The target is a Gfo/Idh/MocA family oxidoreductase from Bacillota.

Target sequence: MEVIIMNVGFIGAGKVGCSFGKYFQEHKIQVTGFYSKSEDSSLAASNFTSSKQYLNLRELVDENDTIFITTPDGQIQEVWQKIKNYQIKNKLICHCSGAISSDIFSNIQDYGAYGYSVHPMFSISDKYNSYKKLKKSFIT

Starting minibinder: NEEEEEDIEFLRRVMERLGIDPSRLKTEAHYRLIAIELLIGLMEEGDEELAREAVEAVNRILRRRQ

Predicted starting complex, target first:
């Protein structure tokens, strides 16, 4: 039995989060679940990925070594301001905005965490078909 | 051990292919970050099998260090 060590929790349960969640599952990364202010969205995402619906943001952060923020750009700073006060030492904190650098995670080094900004060059169309489109190559 | 060294060398070669500095492989957090970077970068190149192999190599390294 192969043990998968890497795990990811998603803050944001829209098309982007679901697409990354499915893609990560296909590639030996455990997706533990989704948190969203919209419980309908996080329930749909958790059902789509057969993962946990987190109703408590701190629980999601506590249970994961990697936190992936897929909320709209305008909400990323608010999310960071909340979770930076949790126990995030040695955790990886990611977001998916092409317009925002990982510098939005202000003073992350002081918390002993690591920030990363991801910007894939493919489009997201809907929750159930988007993960297949994540496989499209980027011409470089 | 030899298995871990083989996994690290594989990761370094893939990182070099993508223009990522292989000296970044230091701590467990760096290995997790590199797995995500490689997974996304290789998917953008359309090499899904290599991406899966890279993530599996990181999982093996992290498992051995538990």
């Amino acid at each position: 039995m192969e043990v998968i060590i890497m795990n990811v929790g998603f803050i944001g349960a829209g098309k982007v989060g679901c697409s990354f969640g499915k893609y990560f599952q296909e590639h030996k990364i455990q997706v533990t679940g989704f948190y969203s202010k919209s419980e309908d969205s996080s329930l749909a995402a958790s059902n789509f990925t057969s993962s946990k619906q987190y109703l408590n943001l701190r629980e999601l952060v506590d249970e994961n070594d990697t936190i992936f923020i897929t909320t709209p750009d305008g909400q990323i700073q608010e999310v960071w301001q909340k979770i930076k006060n949790y126990q995030i030492k040695n955790k990886l904190i990611c977001h998916c905005s092409g317009a925002i650098s990982s510098d939005i995670f202000s003073n992350i080094q002081d918390y002993g965490a690591y920030g990363y900004s991801v910007h894939p060059m493919f489009s997201i169309s809907d929750k159930y078909n988007s993960y297949k489109k994540l496989k499209k190559s980027f011409i470089t | 051990n030899e298995e871990e060294e083989e996994d690290i060398e594989f990761l370094r070669r893939v990182m070099e292919r993508l223009g990522i500095d292989p000296s970044r492989l230091k701590t467990e957090a760096h290995y997790r970050l590199i797995a995500i970077e490689l997974l996304i970068g290789l998917m953008e190149e359309g090499d899904e099998e290599l991406a899966r192999e890279a993530v599996e190599a990181v999982n093996r390294i992290l498992r051995r260090r538990q």

All structures, and all verdicts on whether binding rose, fell or held, were computed rather than measured.

## Design 1: E44S

For the E44S variant, predicted binding was about the same as for the template, the best design so far and here the starting binder. Glu44, on the binder's second helix, had only grazed the target's His119, Pro120, Met121 and Phe138. The shorter serine made no lasting contact, so there had apparently been little to lose. The template stayed unchanged.

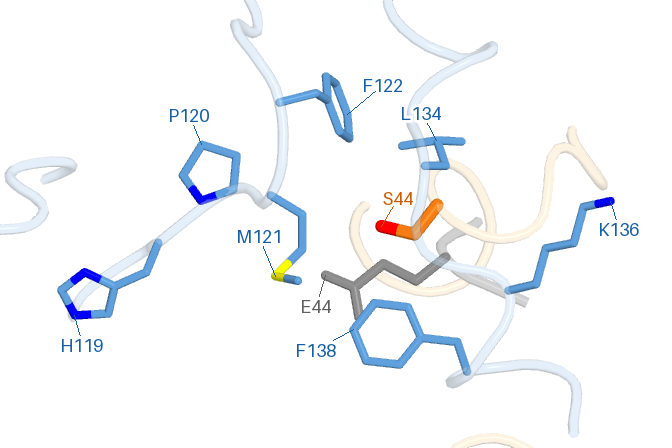
E44S near target His119, Pro120, Met121 and Phe138, with the old side chain in gray, the new one in orange and target residues in blue. Here and below, any dashes link polar atoms that lie close in one sampled model; a bond that most other predictions lack is treated as absent in the text.

## Design 2: E44Y and V55T

E44Y with V55T gave a worse predicted binder. Tyr44 lay against target Met121 and hydrogen-bonded to its backbone. On the third helix, Val55 had touched target Lys28 and Ile29, whereas Thr55 kept only Lys28, and binder Asn59 lost its hydrogen bond to the target's Met6 backbone. Trading a methyl for a hydroxyl beside Ile29 may have been costly, but neither mutation was tested alone. Both were dropped.

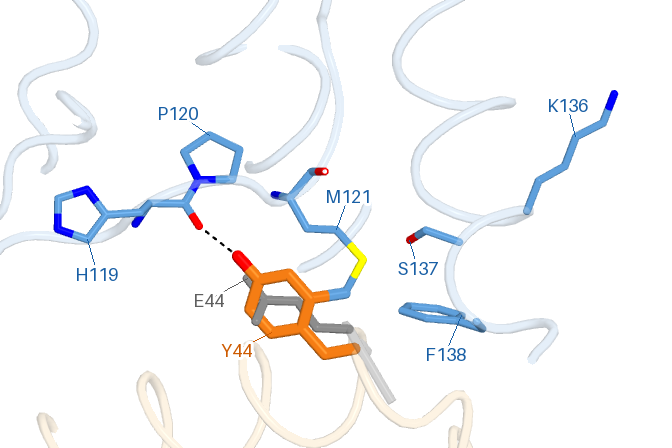
E44Y beside target His119, Pro120 and Met121.

## Design 3: L39F and E44Q

In a word, the prediction for L39F with E44Q was worse. Leu39, on the second helix, had nestled against target Tyr23, Phe24 and His27, with its backbone hydrogen-bonded to Tyr23. Phe39 also reached Ile29 but lacked that bond. Gln44 formed hydrogen bonds to target Tyr116 and the backbone of Ser117 and His119. The binder shifted, and its Leu33 slid off target Tyr116. The bulky ring may have displaced the helix, though the two effects could not be separated. Neither mutation was kept.

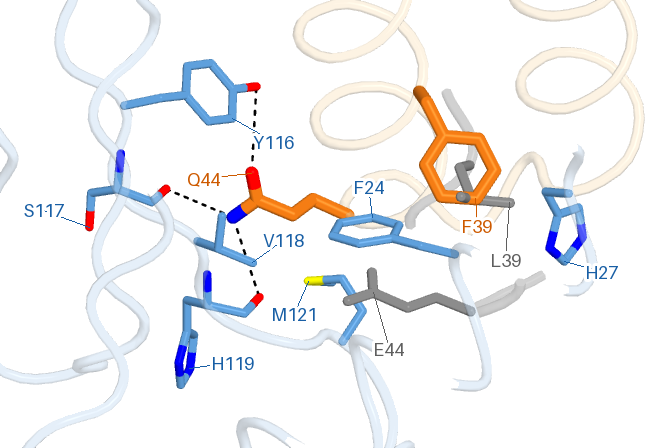
L39F and E44Q among target Phe24, His27, Tyr116, Ser117 and His119.

## Design 4: L62G

L62G was modelled as a looser binder than the template. Leu62, late in the third helix, had covered target Ile5 and Met6, while glycine hardly reached Ile5. Binder Asn59 also lost its hydrogen bond to the Ile5 backbone. The likely costs were lost hydrophobic cover and a more flexible helix, so leucine stayed.

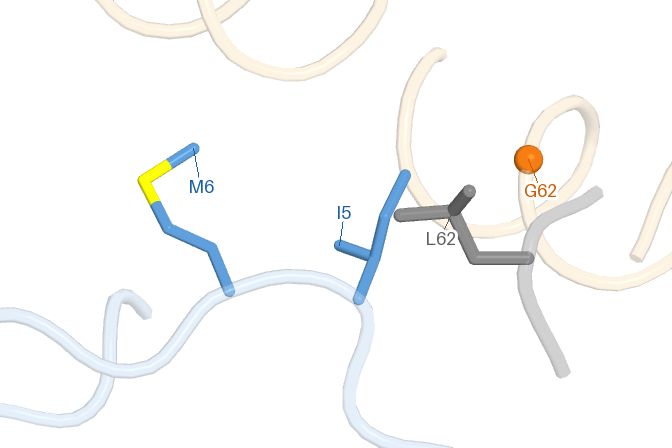
L62G next to target Ile5 and Met6.

## Design 5: L33I

The L33I variant came out roughly level with the template in computed binding. Like leucine, isoleucine at this second-helix position rested against target Leu92 and Tyr116. This hydrophobic patch seemed to accept either branching pattern, and with nothing gained, Leu33 was retained.

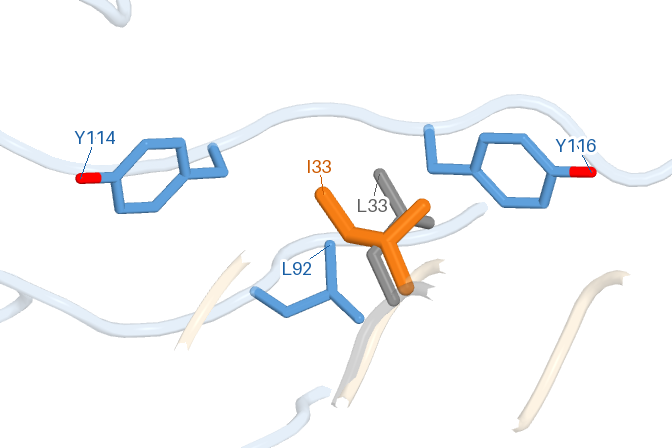
L33I against target Leu92 and Tyr116.

## Design 6: M43I and E48I

M43I and E48I together left the binder weaker in the prediction. Met43, on the second helix, had reached target Tyr23, Phe122 and Leu134, but Ile43 met only Tyr23. Glu48, on the third helix, had hydrogen-bonded to target His27, which Ile48 could touch but not bond to. The binder also shifted on the target. Either the lost hydrogen bond or a stiff, branched side chain at 43 could have been responsible, and both mutations were discarded.

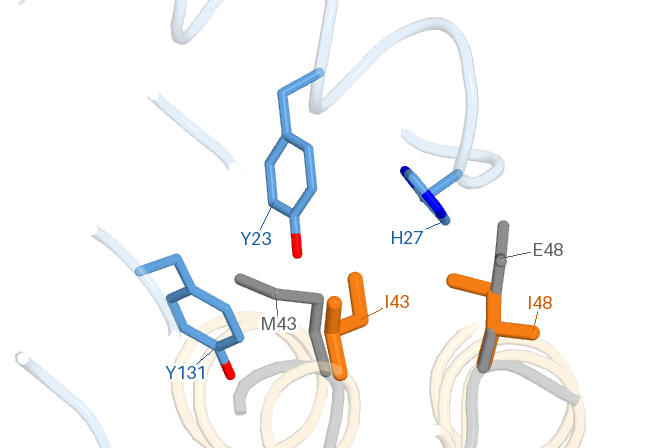
M43I and E48I near target Tyr23 and His27, with the old binder overlaid on the new pose.

## Design 7: E48Q

With E48Q, the interface was expected to bind much as before. Glutamine preserved the hydrogen bond to target His27 and removed a negative charge near target Glu26, although it no longer leaned against the histidine. Relieving that repulsion brought no net benefit, and the hydrogen bond apparently did not need a charged partner. The template kept Glu48.

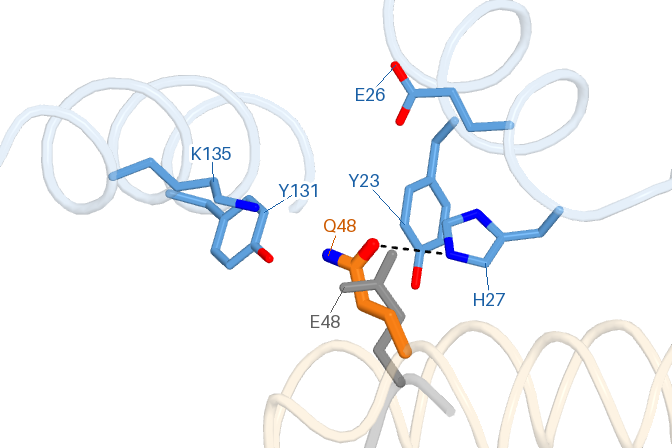
E48Q near target Glu26 and His27.

## Design 8: A29M

A29M brought essentially no change in predicted binding. Ala29, early in the second helix, had touched only target Tyr114, while methionine spread across Asn90, Lys91 and Leu92 as well. The extra contact did not pay, perhaps because holding a flexible side chain still has its own cost. Alanine remained.

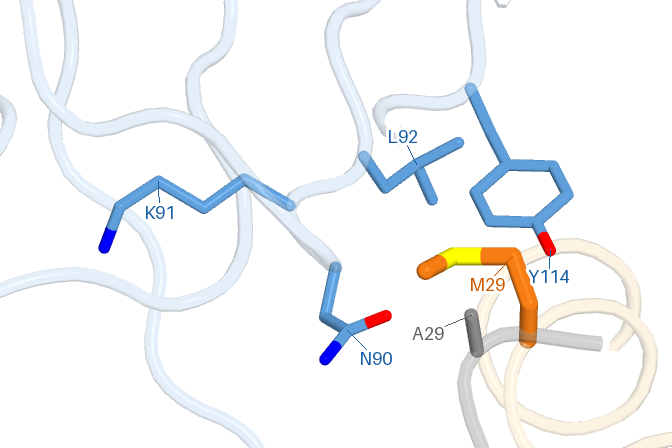
A29M beside target Asn90, Lys91, Leu92 and Tyr114.

## Design 9: R32H

The one-word forecast for R32H was worse. Arg32, on the second helix, had lain against target Met6 and formed a salt bridge with Asp65. Histidine, shorter and mostly uncharged, still touched both but lost the salt bridge. Binder Asn59 also lost its hydrogen bonds to the backbone of target Ile5 and Met6. Arginine's charge and reach probably anchored this region, and it was kept.

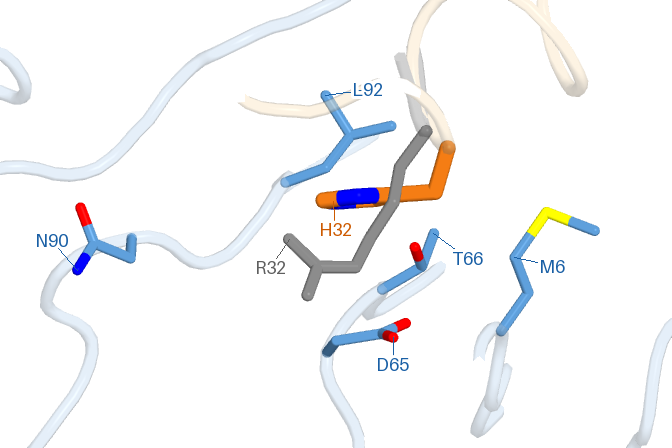
R32H near target Met6 and Asp65.

## Design 10: M43G

M43G yielded a binder predicted to be tighter than the template. Glycine gave up methionine's contacts with target Phe122 and Leu134 and only brushed Tyr23. Meanwhile binder Glu48 settled against Tyr23 and binder Val58 against Met6, although binder Ile36 left target Phe68. Removing the side chain may have let the surrounding surfaces seat better. It also suggested that losing Phe122 and Leu134 had not been the trouble in design 6. M43G entered the template.

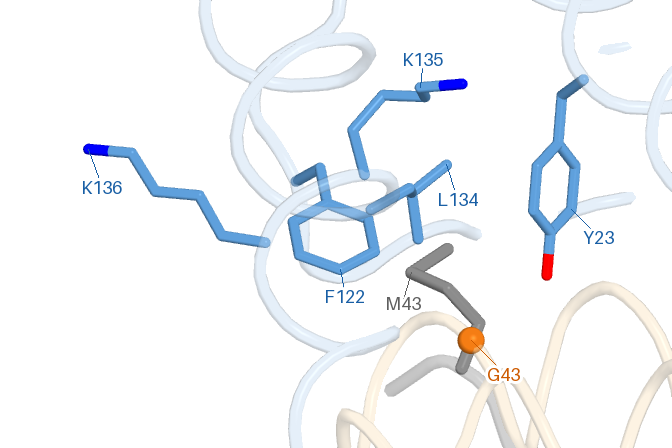
M43G near target Tyr23, Phe122 and Leu134.

## Design 11: E45Q

For E45Q, the computed result was near parity with the new template. Neither glutamate nor glutamine at this position, late in the second helix, held a stable contact with the target, so the charge probably mattered little. The mutation was not adopted.

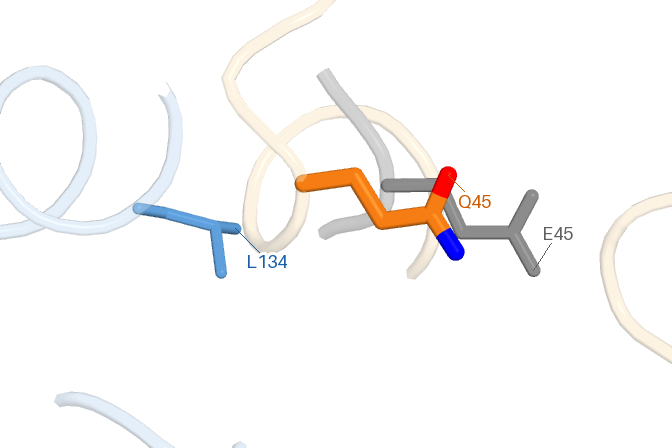
E45Q with target Leu134.

## Design 12: G43N

G43N made the binder far weaker by prediction. Unlike glycine, asparagine pressed against target Tyr23 and hydrogen-bonded to it. However, binder Glu48 lost Tyr23, and binder Arg52 lost both its contact with target Lys28 and its hydrogen bond to the Glu26 backbone. As with methionine, a side chain here seemed to hinder its neighbours, and a new hydrogen bond did not compensate. Gly43 stayed.

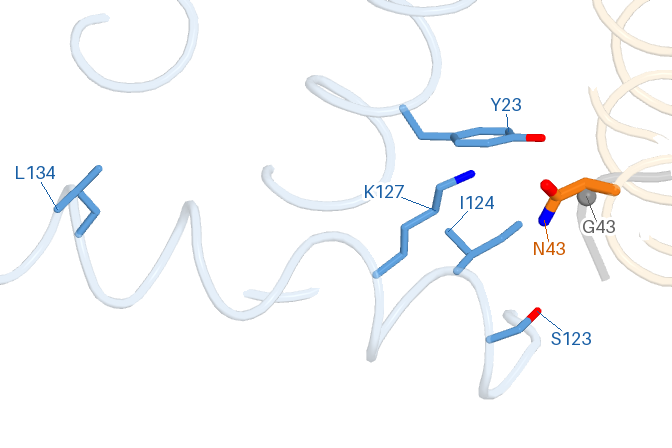
G43N beside target Tyr23.

## Design 13: L39A and E48D

For the variant carrying L39A and E48D, the modelled interface bound better. Ala39 gave up leucine's side-chain contacts with target Tyr23, Phe24 and His27 but preserved the backbone hydrogen bond to Tyr23. The shorter Asp48 left Tyr23, kept its hydrogen bond to His27 and no longer sat close to the like-charged Glu26. Binder Ile36 gained target Met6 and Phe68, while binder Ile40 lost Phe20 and Val118.

Smaller residues may have eased the fit against the target helix. Charge relief alone had not helped in E48Q, but the credit could not be assigned to either mutation. Both joined the template.

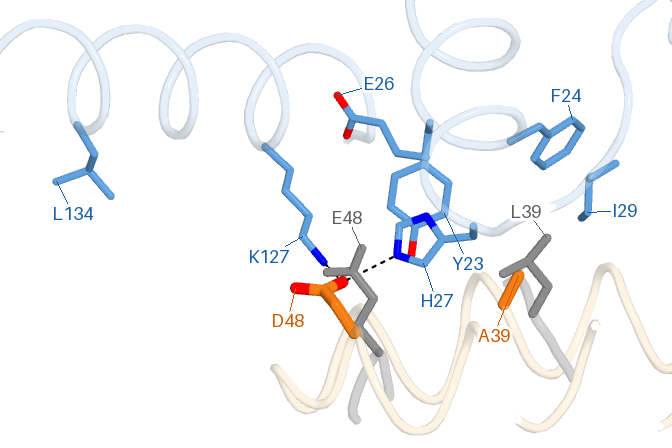
L39A and E48D near target Tyr23, Phe24, Glu26 and His27.

## Design 14: L62Y

L62Y produced a poorer predicted binder. In this template Leu62 touched only target Ile5. Tyrosine added Val3, but binder Arg63 and Gln66 both lost Ile5, so the ring may have crowded them out. With glycine also unfavorable, a medium-sized hydrophobic residue seemed to suit the position, and Leu62 remained.

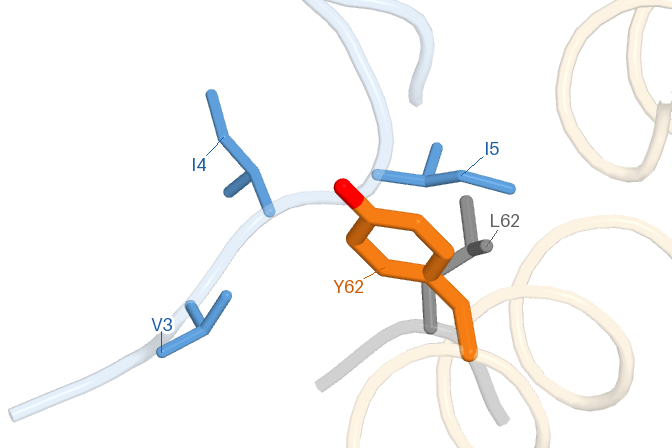
L62Y near target Val3 and Ile5.

## Design 15: A39H

The short verdict on A39H was far worse in predicted binding. Ala39 had offered a backbone hydrogen bond to target Tyr23, but with histidine the binder could not be placed reliably, so no new contacts could be read. A bulky, polar ring plausibly did not fit, consistent with the earlier Phe39 design. Alanine was retained.

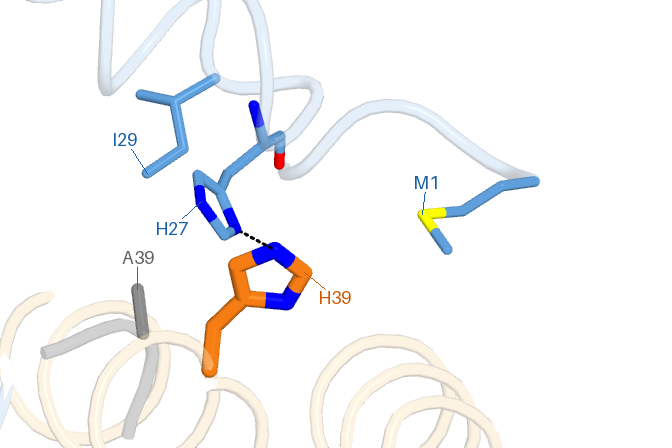
A39H with target Met1, His27 and Ile29, in an uncertain pose.

## Design 16: N59K

N59K was computed to bind more tightly than the template. By this stage Asn59, on the third helix, only skimmed target Ile5, Met6 and Lys28. Lysine lay along Ile5 and hydrogen-bonded to the Lys28 backbone, and binder Arg32 gained a hydrogen bond to the Ile5 backbone. Lysine's long carbon chain and terminal amine probably suited a site offering both a hydrophobic surface and a backbone carbonyl. N59K was carried forward.

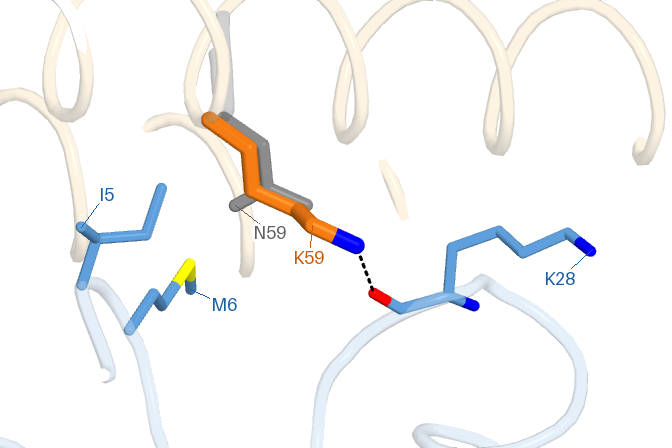
N59K among target Ile5, Met6 and Lys28.

## What this target wants

The best design was design 16, combining L39A, M43G, E48D and N59K. Its predicted binding was far better than that of the starting binder, and its interface was modelled with confidence.

Final sequence: NEEEEEDIEFLRRVMERLGIDPSRLKTEAHYRLIAIELAIGLGEEGDDELAREAVEAVKRILRRRQ

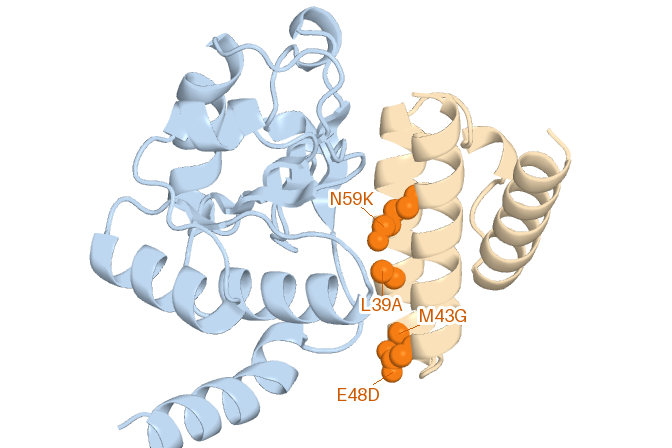
The final complex, with the target in pale blue, the binder in pale orange and side chains that differ from the start as orange spheres.

On the binder's second helix, the predictions favored arginine at 32 for the salt bridge with target Asp65, and accepted leucine or isoleucine at 33 against Leu92 and Tyr116. Ile36 and Ile40, never varied, supplied hydrophobic contact with target Phe24, Phe68 and Pro120. Facing target Tyr23, small residues fared best: glycine at 43 and alanine at 39, the latter tested only alongside Asp48.

On the third helix, the predictions favored a hydrogen-bonding residue at 48 for target His27, lysine at 59 between Ile5 and the Lys28 backbone, and leucine at 62 against Ile5. Valine at 55, beside target Lys28 and Ile29, was the safer choice, though the evidence came from a double mutation. The single mutations tried at binder positions 29, 44 and 45 made little difference.

The predictions argued against rings at 39, larger residues at 43, losing the salt bridge at 32, and either glycine or tyrosine at 62. Added contacts often failed to help, and the favored side chains appeared to be those that left their neighbours room to meet the target.